Side-chain substitutions in a minibinder against a DUF4411 family protein

A phenylalanine in one of the target's helices lay at the heart of this site, met by a cluster of the binder's hydrophobic side chains. The target was a DUF4411 family protein from Eubacteriales, possibly a single domain of it, and the binder had 64 residues forming two helices joined by a loop. Every structure and binding effect described here was predicted by a model, and none is an experimental finding.

Target sequence: MNIYVFDANVFMDLFGYYYESRFPTLWERFYHGVDIGQITSVREVKHEIDGHYKKDRRINQWARKNSKIFSIPSEEEMLFVQEIFKIEHFQAIISNKNRLEGKPVADPFIIAKAKIINGTVVTNEANRPNGVKIPNICEYFKVKCIDLEKFMEVENWSF

Starting binder sequence: MTEEEKEEVEDQKEFTKEQMAELKKLIKLVKEKFKDSPAKDFLLSRFRQRLKDFEKELRELNAL

The two are predicted to dock like this:
């Protein structure tokens, strides 16, 4: 079974674009994937979701009910986060401006979880030359990283 | 609340307390083992905030 660590923007895109009443098969597959541990995440992603919306949305209600998939890091994950920040280029992630704006706070935890569990990161962030976004860090550390469209292709989500 | 809903609340309270205890261990570990790490302050800041978030969640659960 493939295991996928979802970034906040993937959850937000799914919940924002796919009405539950109009895409019942998609949501059955999603909820099942969460239940069996195929779809997982990290606590920092839940924090981003919690802070993103002014009103309590379906995604917020779902994330509270499923709070257990949003894990705090293990010791092994923390040691890998340290390895990420040994690379000077990637230290930009923790600049005071990005930290205060809440960006990109979840990235190292997402990547570290995928590394340790031998999973795949799912994010809609673009891979850019010399960037410090999730795809850039994953490429450097050889962590599998795909977008939502590729995730649906790999898992044969066709509705 | 139904009895099932009361059981779910108590399960969530226990999970939250367990997460808080584990997070306190992680904060201690970062202070002791990551003294020279460029990520030390970043990790402490994030973990201390998450601990506050769990404390708030536990207060809300206790008020149900």

That phenylalanine was the target's Phe109. The binder's second helix covered it and reached from the target's Phe85 to the charged Arg43, Glu44 and Lys46, while the first helix ran past Lys68, Ile72 and Met78. Each mutant carried one or two substitutions in the binder and was compared with the parent sequence, meaning the best design up to that point.

Mutant 1 changed glutamine 19 to histidine and alanine 39 to asparagine. Gln19, in the first helix, had grazed the target's Ile72, and Ala39, in the second, had rested on its Phe85. The mutant ranked lower and was dropped. His19 leaned on Ile72, and Asn39 added a hydrogen bond to the target's Arg99, but the binder's Gln12 lost its bond to the target's Ser67. Either substitution could have been responsible.

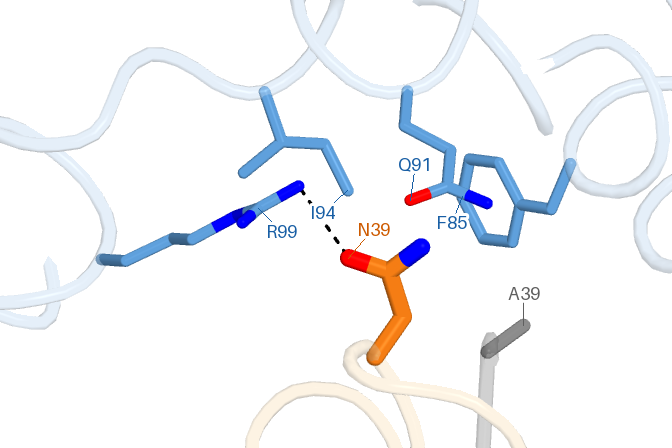
Alanine 39 to asparagine, with the old side chain gray, the new one orange, and the target's Phe85, Gln91, Ile94 and Arg99 blue. Throughout, dashed lines are the polar contacts of just the one model drawn; a bond that most other predictions lack is treated as absent in the text.

Mutant 2 changed serine 37 to tyrosine and proline 38 to serine. Ser37, in the loop, had hydrogen-bonded to the target's Gln82, and Pro38, early in the second helix, had touched its Phe85. Predicted binding was about the same, so the parent sequence stayed. Tyr37 found no steady partner, while Ser38 bonded to the target's Gln91, perhaps trading one polar contact for another.

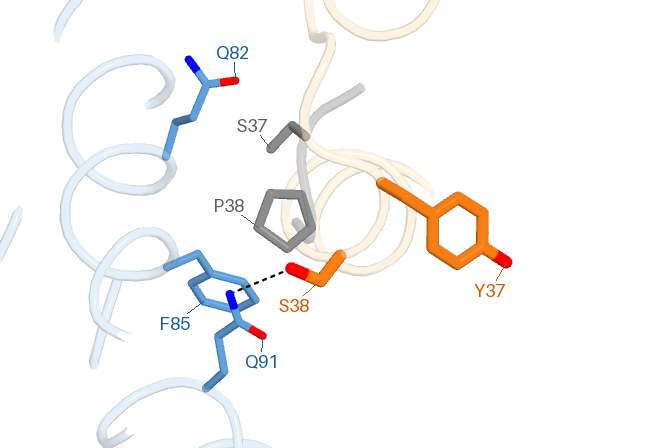
Serine 37 to tyrosine and proline 38 to serine, with the target's Gln82, Phe85 and Gln91.

Mutant 3 changed aspartate 11 to glutamate, at a first-helix position with no steady target contact. The ranking hardly moved, and the substitution was not kept. The longer acid only just reached the target's Lys68, probably too loosely for the opposite charges to matter.

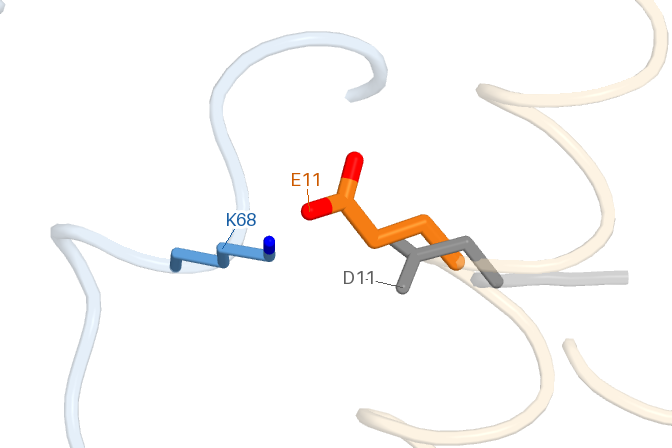
Aspartate 11 to glutamate, with the target's Lys68.

Mutant 4 changed leucine 23 to isoleucine in the first helix, where Leu23 had brushed the target's Ile72. Predicted affinity held level, and leucine remained. Ile23 sat more fully against Ile72, while the binder's Glu57 lost its salt bridge to the target's Lys46. The two greasy isomers seemed to serve about equally.

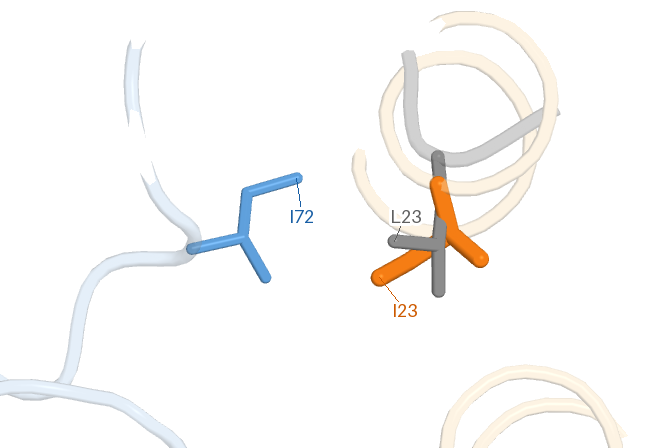
Leucine 23 to isoleucine, with the target's Ile72.

Mutant 5 changed phenylalanine 15 to tryptophan and proline 38 to phenylalanine. Phe15, in the first helix, had lain against the target's Lys68, and Pro38 against its Phe85. The modelled interface improved, and this became the parent sequence. Trp15 stayed on Lys68, while Phe38 covered both Phe85 and the target's Gln91. Larger rings plausibly buried more surface at both spots, although neither substitution was tested alone.

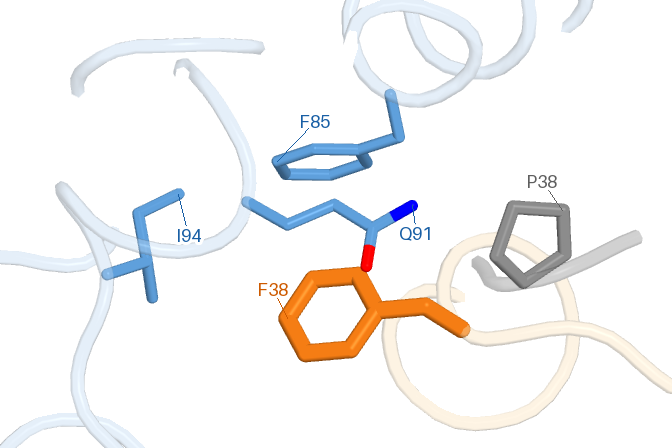
Proline 38 to phenylalanine, with the target's Phe85, Gln91 and Ile94.

Mutant 6 changed phenylalanine 42 to leucine. From the second helix, Phe42 had spanned a hydrophobic patch formed by the target's Val81, Phe85, Ile94, Val105, Pro108 and Phe109. The mutant ranked alongside the parent sequence and did not replace it. Leu42 retained only Phe85 and Ile94, so the ring's wide reach apparently mattered less than its contacts suggested.

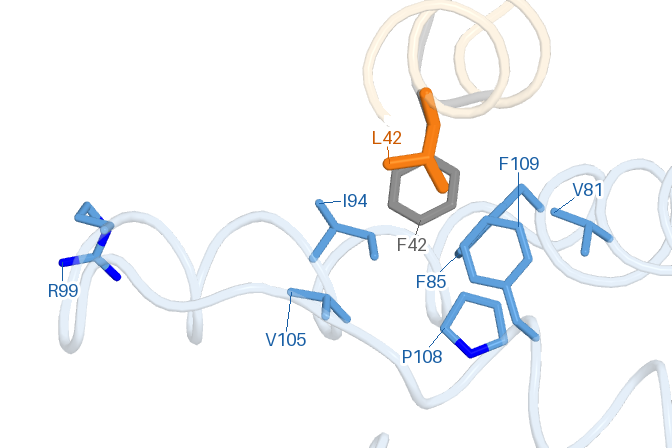
Phenylalanine 42 to leucine, with target residues including Phe85, Ile94 and Phe109.

Mutant 7 changed phenylalanine 38 to tyrosine, where the ring had covered the target's Phe85 and Gln91. There was no real change in predicted binding, and phenylalanine stayed. Tyr38 kept both partners and reached the target's Ser95, suggesting room for a hydroxyl but little use for it.

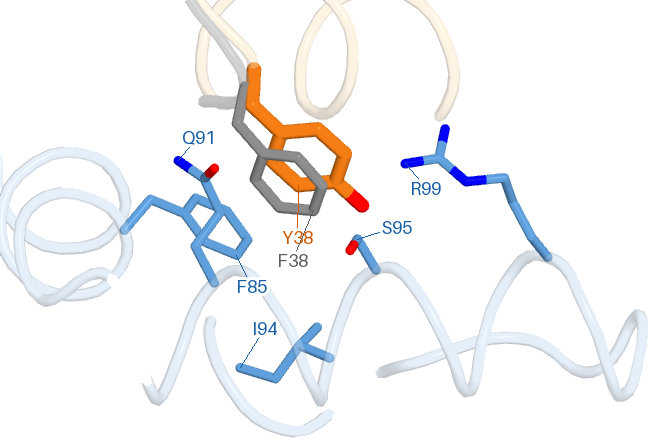
Phenylalanine 38 to tyrosine, with target residues including Phe85, Gln91 and Ser95.

Mutant 8 changed glutamine 12 to histidine in the first helix. In this parent sequence, Gln12 had only skimmed the target's Ser67 and Lys68. The modelled interface neither improved nor deteriorated, and the substitution was set aside. His12 made similarly faint contact with the target's Arg64 and Ser67, as might be expected at the rim of a site.

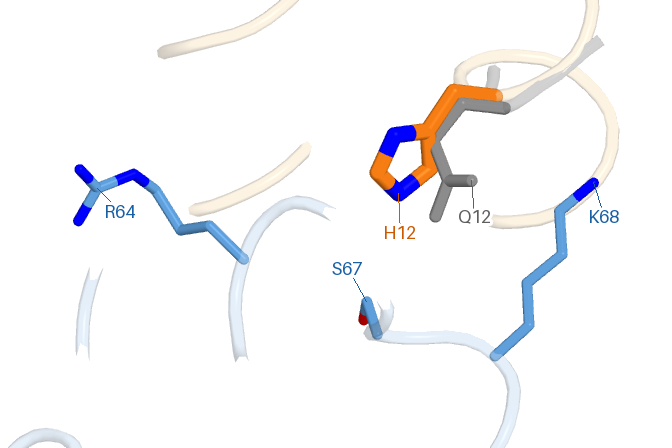
Glutamine 12 to histidine, with the target's Arg64, Ser67 and Lys68.

Mutant 9 changed phenylalanine 42 to histidine, replacing the ring that had stretched from the target's Phe85 to Phe109. This mutant was predicted to bind more weakly and was discarded. Of the target's hydrophobic patch, His42 held only Ile94, and the binder's first helix lost contacts with the target's Ile72 and Met78. Histidine may have fitted the patch poorly, though the contacts did not establish why.

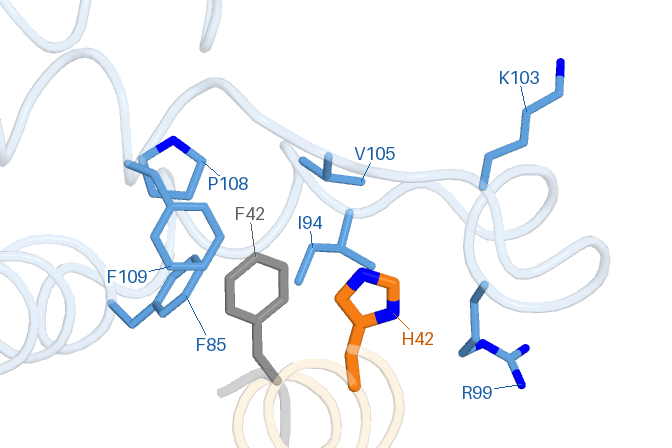
Phenylalanine 42 to histidine, with target residues including Phe85, Ile94 and Phe109.

Mutant 10 changed glutamine 19 to isoleucine and phenylalanine 38 to leucine. Gln19 had been in slight contact with the target's Ile72, and Phe38 had rested on its Phe85 and Gln91. Predicted affinity was lower, so neither was kept. Ile19 settled against Ile72, while Leu38 left Phe85 and lay against the target's Gln91 and Ile94. Losing the contact between aromatic rings may have hurt, but the two effects could not be separated.

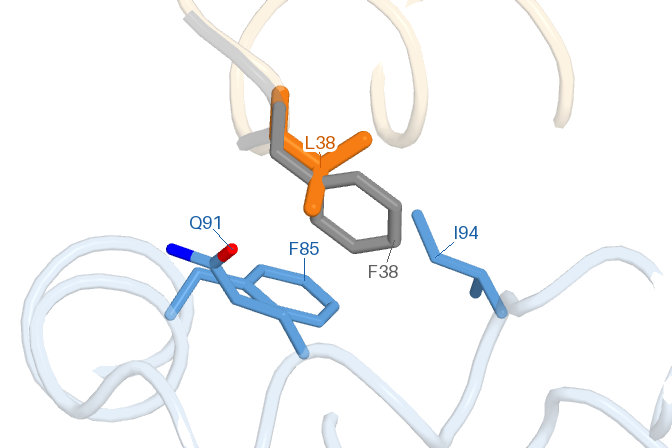
Phenylalanine 38 to leucine, with the target's Phe85, Gln91 and Ile94.

Mutant 11 changed phenylalanine 42 to asparagine, again removing the ring from the target's hydrophobic patch. The ranking was essentially unchanged, and the parent sequence stood. Like histidine, Asn42 touched only the target's Ile94, and the same first-helix contacts disappeared, so neither polarity nor those losses explained the histidine result. The binder's Leu43 gained contact with the target's Phe85, which may have compensated.

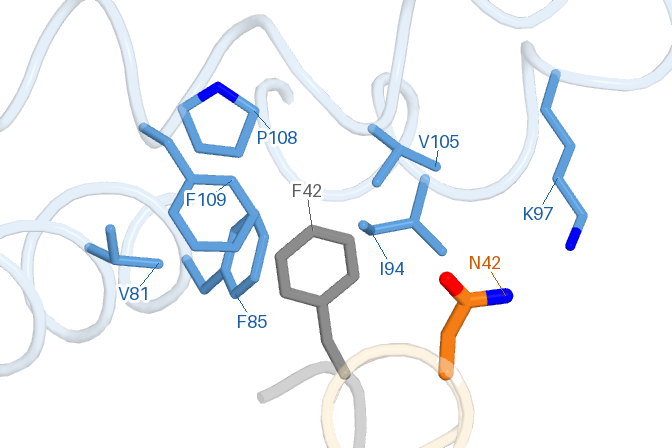
Phenylalanine 42 to asparagine, with target residues including Phe85, Ile94 and Phe109.

Mutant 12 changed glutamine 19 to valine, alone, at the position that had grazed the target's Ile72. The modelled interface deteriorated, and glutamine was retained. Val19 made fuller contact with Ile72 and nothing else shifted, so the contacts offered no explanation. Valine's branched side chain is less favorable in helices, which may have contributed.

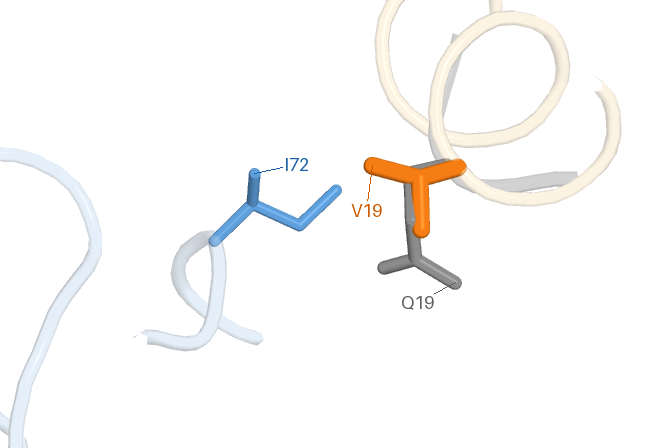
Glutamine 19 to valine, with the target's Ile72.

Mutant 13 changed tryptophan 15 to valine and phenylalanine 42 to tyrosine. Trp15 had lain on the target's Lys68, and Phe42 across its hydrophobic patch. Predicted binding was comparable, and the pair was not adopted. Val15 still touched Lys68, while Tyr42 kept the target's Phe85, Pro108 and Phe109 and hydrogen-bonded to the backbone of its Val105. Both may have been neutral, or their effects may have cancelled.

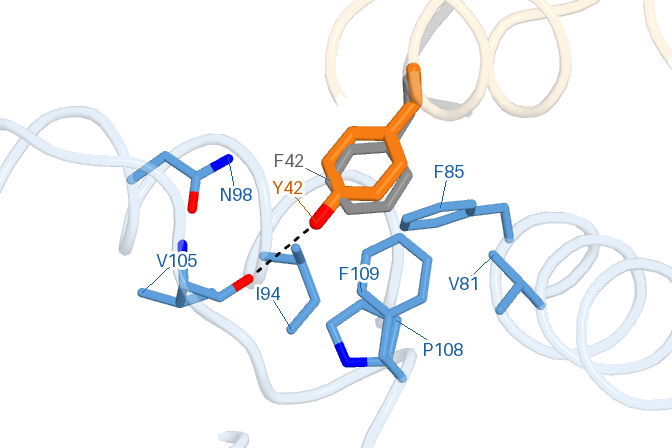
Phenylalanine 42 to tyrosine, with target residues including Phe85, Val105, Pro108 and Phe109.

Mutant 14 changed leucine 26 to asparagine in the first helix, where Leu26 had sat against the target's Pro73 and Met78. The mutant ranked higher and became the parent sequence. Asn26 still touched Met78 and now hydrogen-bonded to the backbone of Pro73. A loop can leave a backbone carbonyl without a partner, and the amide probably supplied one that leucine could not.

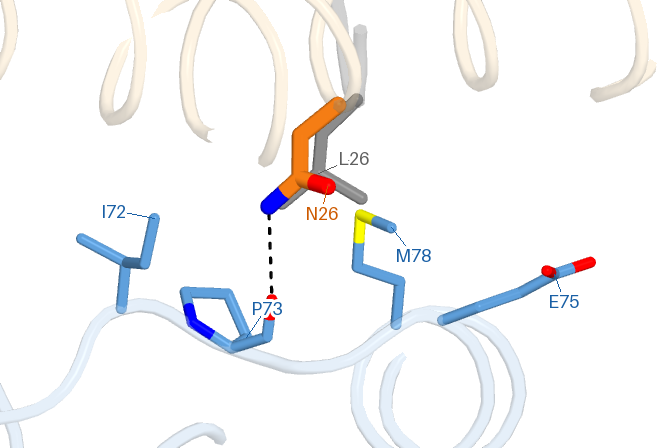
Leucine 26 to asparagine, with the target's Ile72, Pro73, Glu75 and Met78.

Mutant 15 changed glutamine 19 to asparagine and aspartate 53 to glutamate. Gln19 had lightly touched the target's Ile72, as Asp53, in the second helix, had its His47. Predicted binding was weaker, and both were dropped. Asn19 pressed on Ile72, and Glu53 hydrogen-bonded to His47. Every mutant that replaced Gln19 had ranked lower, which cast suspicion on that position, though only valine was tested alone.

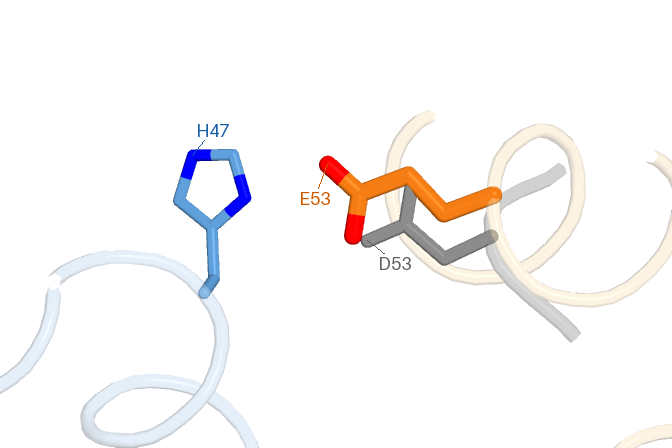
Aspartate 53 to glutamate, with the target's His47.

Mutant 16 changed phenylalanine 38 to histidine and phenylalanine 47 to leucine. Phe38 had covered the target's Phe85, Gln91 and Ile94, and Phe47, midway along the second helix, its Pro73, Met78 and Phe109. Predicted affinity stayed about level, leaving the parent sequence in place. His38 made only faint contacts, while Leu47 gave up Phe109 but kept Pro73 and Met78, apparently enough for a side chain that remained nonpolar.

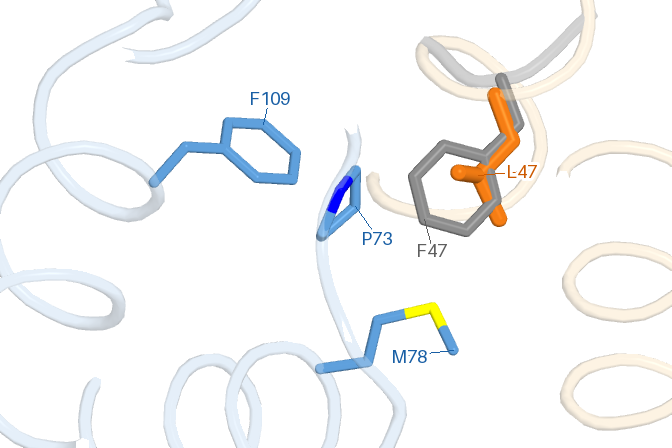
Phenylalanine 47 to leucine, with the target's Pro73, Met78 and Phe109.

Mutant 17 changed valine 9 to isoleucine and tryptophan 15 to leucine, both in the first helix. Val9 had lacked a steady target partner, and Trp15 had rested on the target's Ser67 and Lys68. The mutant ranked much like the parent sequence and was not carried forward. Ile9 also found no partner, and Leu15 kept both contacts, suggesting that a ring was not essential there.

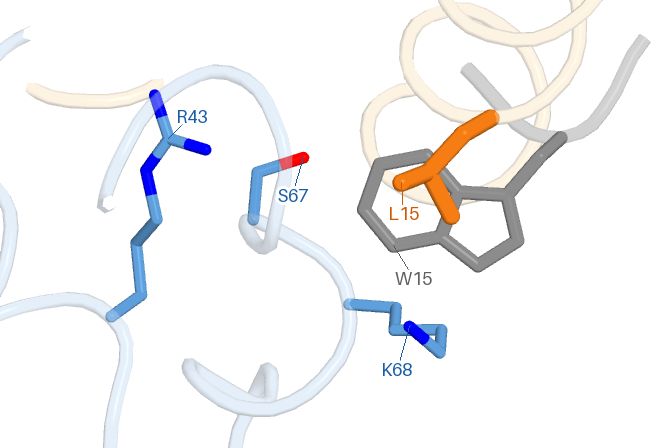
Tryptophan 15 to leucine, with the target's Arg43, Ser67 and Lys68.

Mutant 18 changed phenylalanine 47 to tyrosine, adding a hydroxyl to the ring that had nestled among the target's Pro73, Met78 and Phe109. Predicted binding was far weaker, and phenylalanine stayed. Tyr47 lost Phe109, but so had Leu47 without evident cost. More likely, the hydroxyl crowded this nonpolar pocket or was buried without a hydrogen-bond partner.

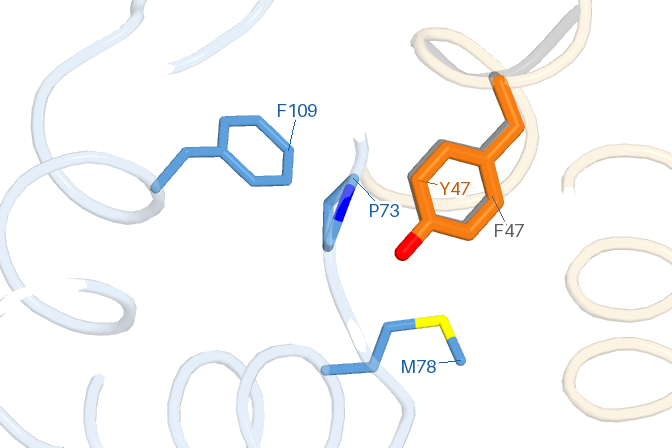
Phenylalanine 47 to tyrosine, with the target's Pro73, Met78 and Phe109.

Mutant 19 changed leucine 23 to methionine and phenylalanine 42 to leucine. Leu23 had lain against the target's Ile72, and Phe42 over its hydrophobic patch. The modelled interface was about as good as before, and neither was kept. Met23 stayed on Ile72, and Leu42 again held just the target's Phe85 and Ile94, consistent with the earlier tolerance at both positions.

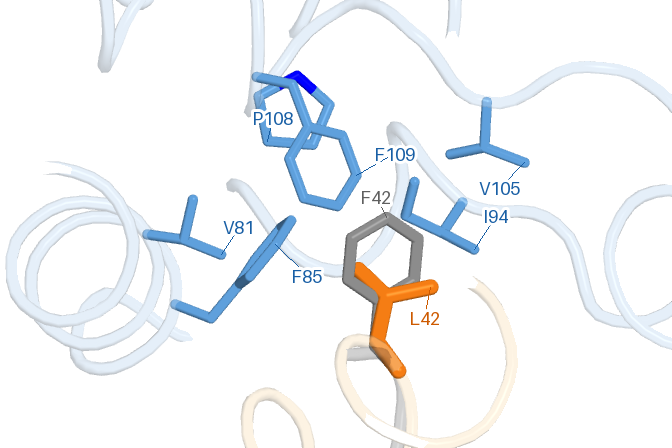
Phenylalanine 42 to leucine, with target residues including Phe85, Ile94 and Phe109.

The best design was mutant 14, which combined phenylalanine 15 to tryptophan, leucine 26 to asparagine and proline 38 to phenylalanine. It ranked far higher than the starting binder, and its interface was predicted with confidence.

Final binder sequence: MTEEEKEEVEDQKEWTKEQMAELKKNIKLVKEKFKDSFAKDFLLSRFRQRLKDFEKELRELNAL

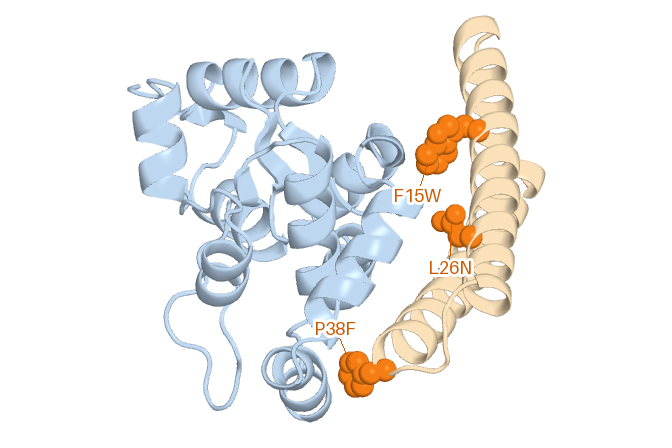
The final complex, with the target pale blue, the binder pale orange, and side chains that differ from the start as orange spheres.

Against this target, the predictions favored a hydrophobic core with a well-placed polar contact beside it. Binder position 47 called for a nonpolar side chain against the target's Pro73 and Met78, while position 26 did better with asparagine bonding to the Pro73 backbone. Tryptophan 15 on the target's Lys68 and phenylalanine 38 on its Phe85 helped as a pair, though each could be replaced in some combinations. Phe42 covered the patch around the target's Phe109 broadly, yet leucine and even asparagine did about as well.

The binder's Phe34 and Leu43 completed the core, and its Arg50 and Glu57 formed salt bridges with the target's Glu44 and with Arg43 and Lys46, respectively, but none of these was varied. The predictions argued most strongly against tyrosine at position 47, and also against histidine at 42 and replacing Gln19, where extra contact with the target's Ile72 never came with a gain.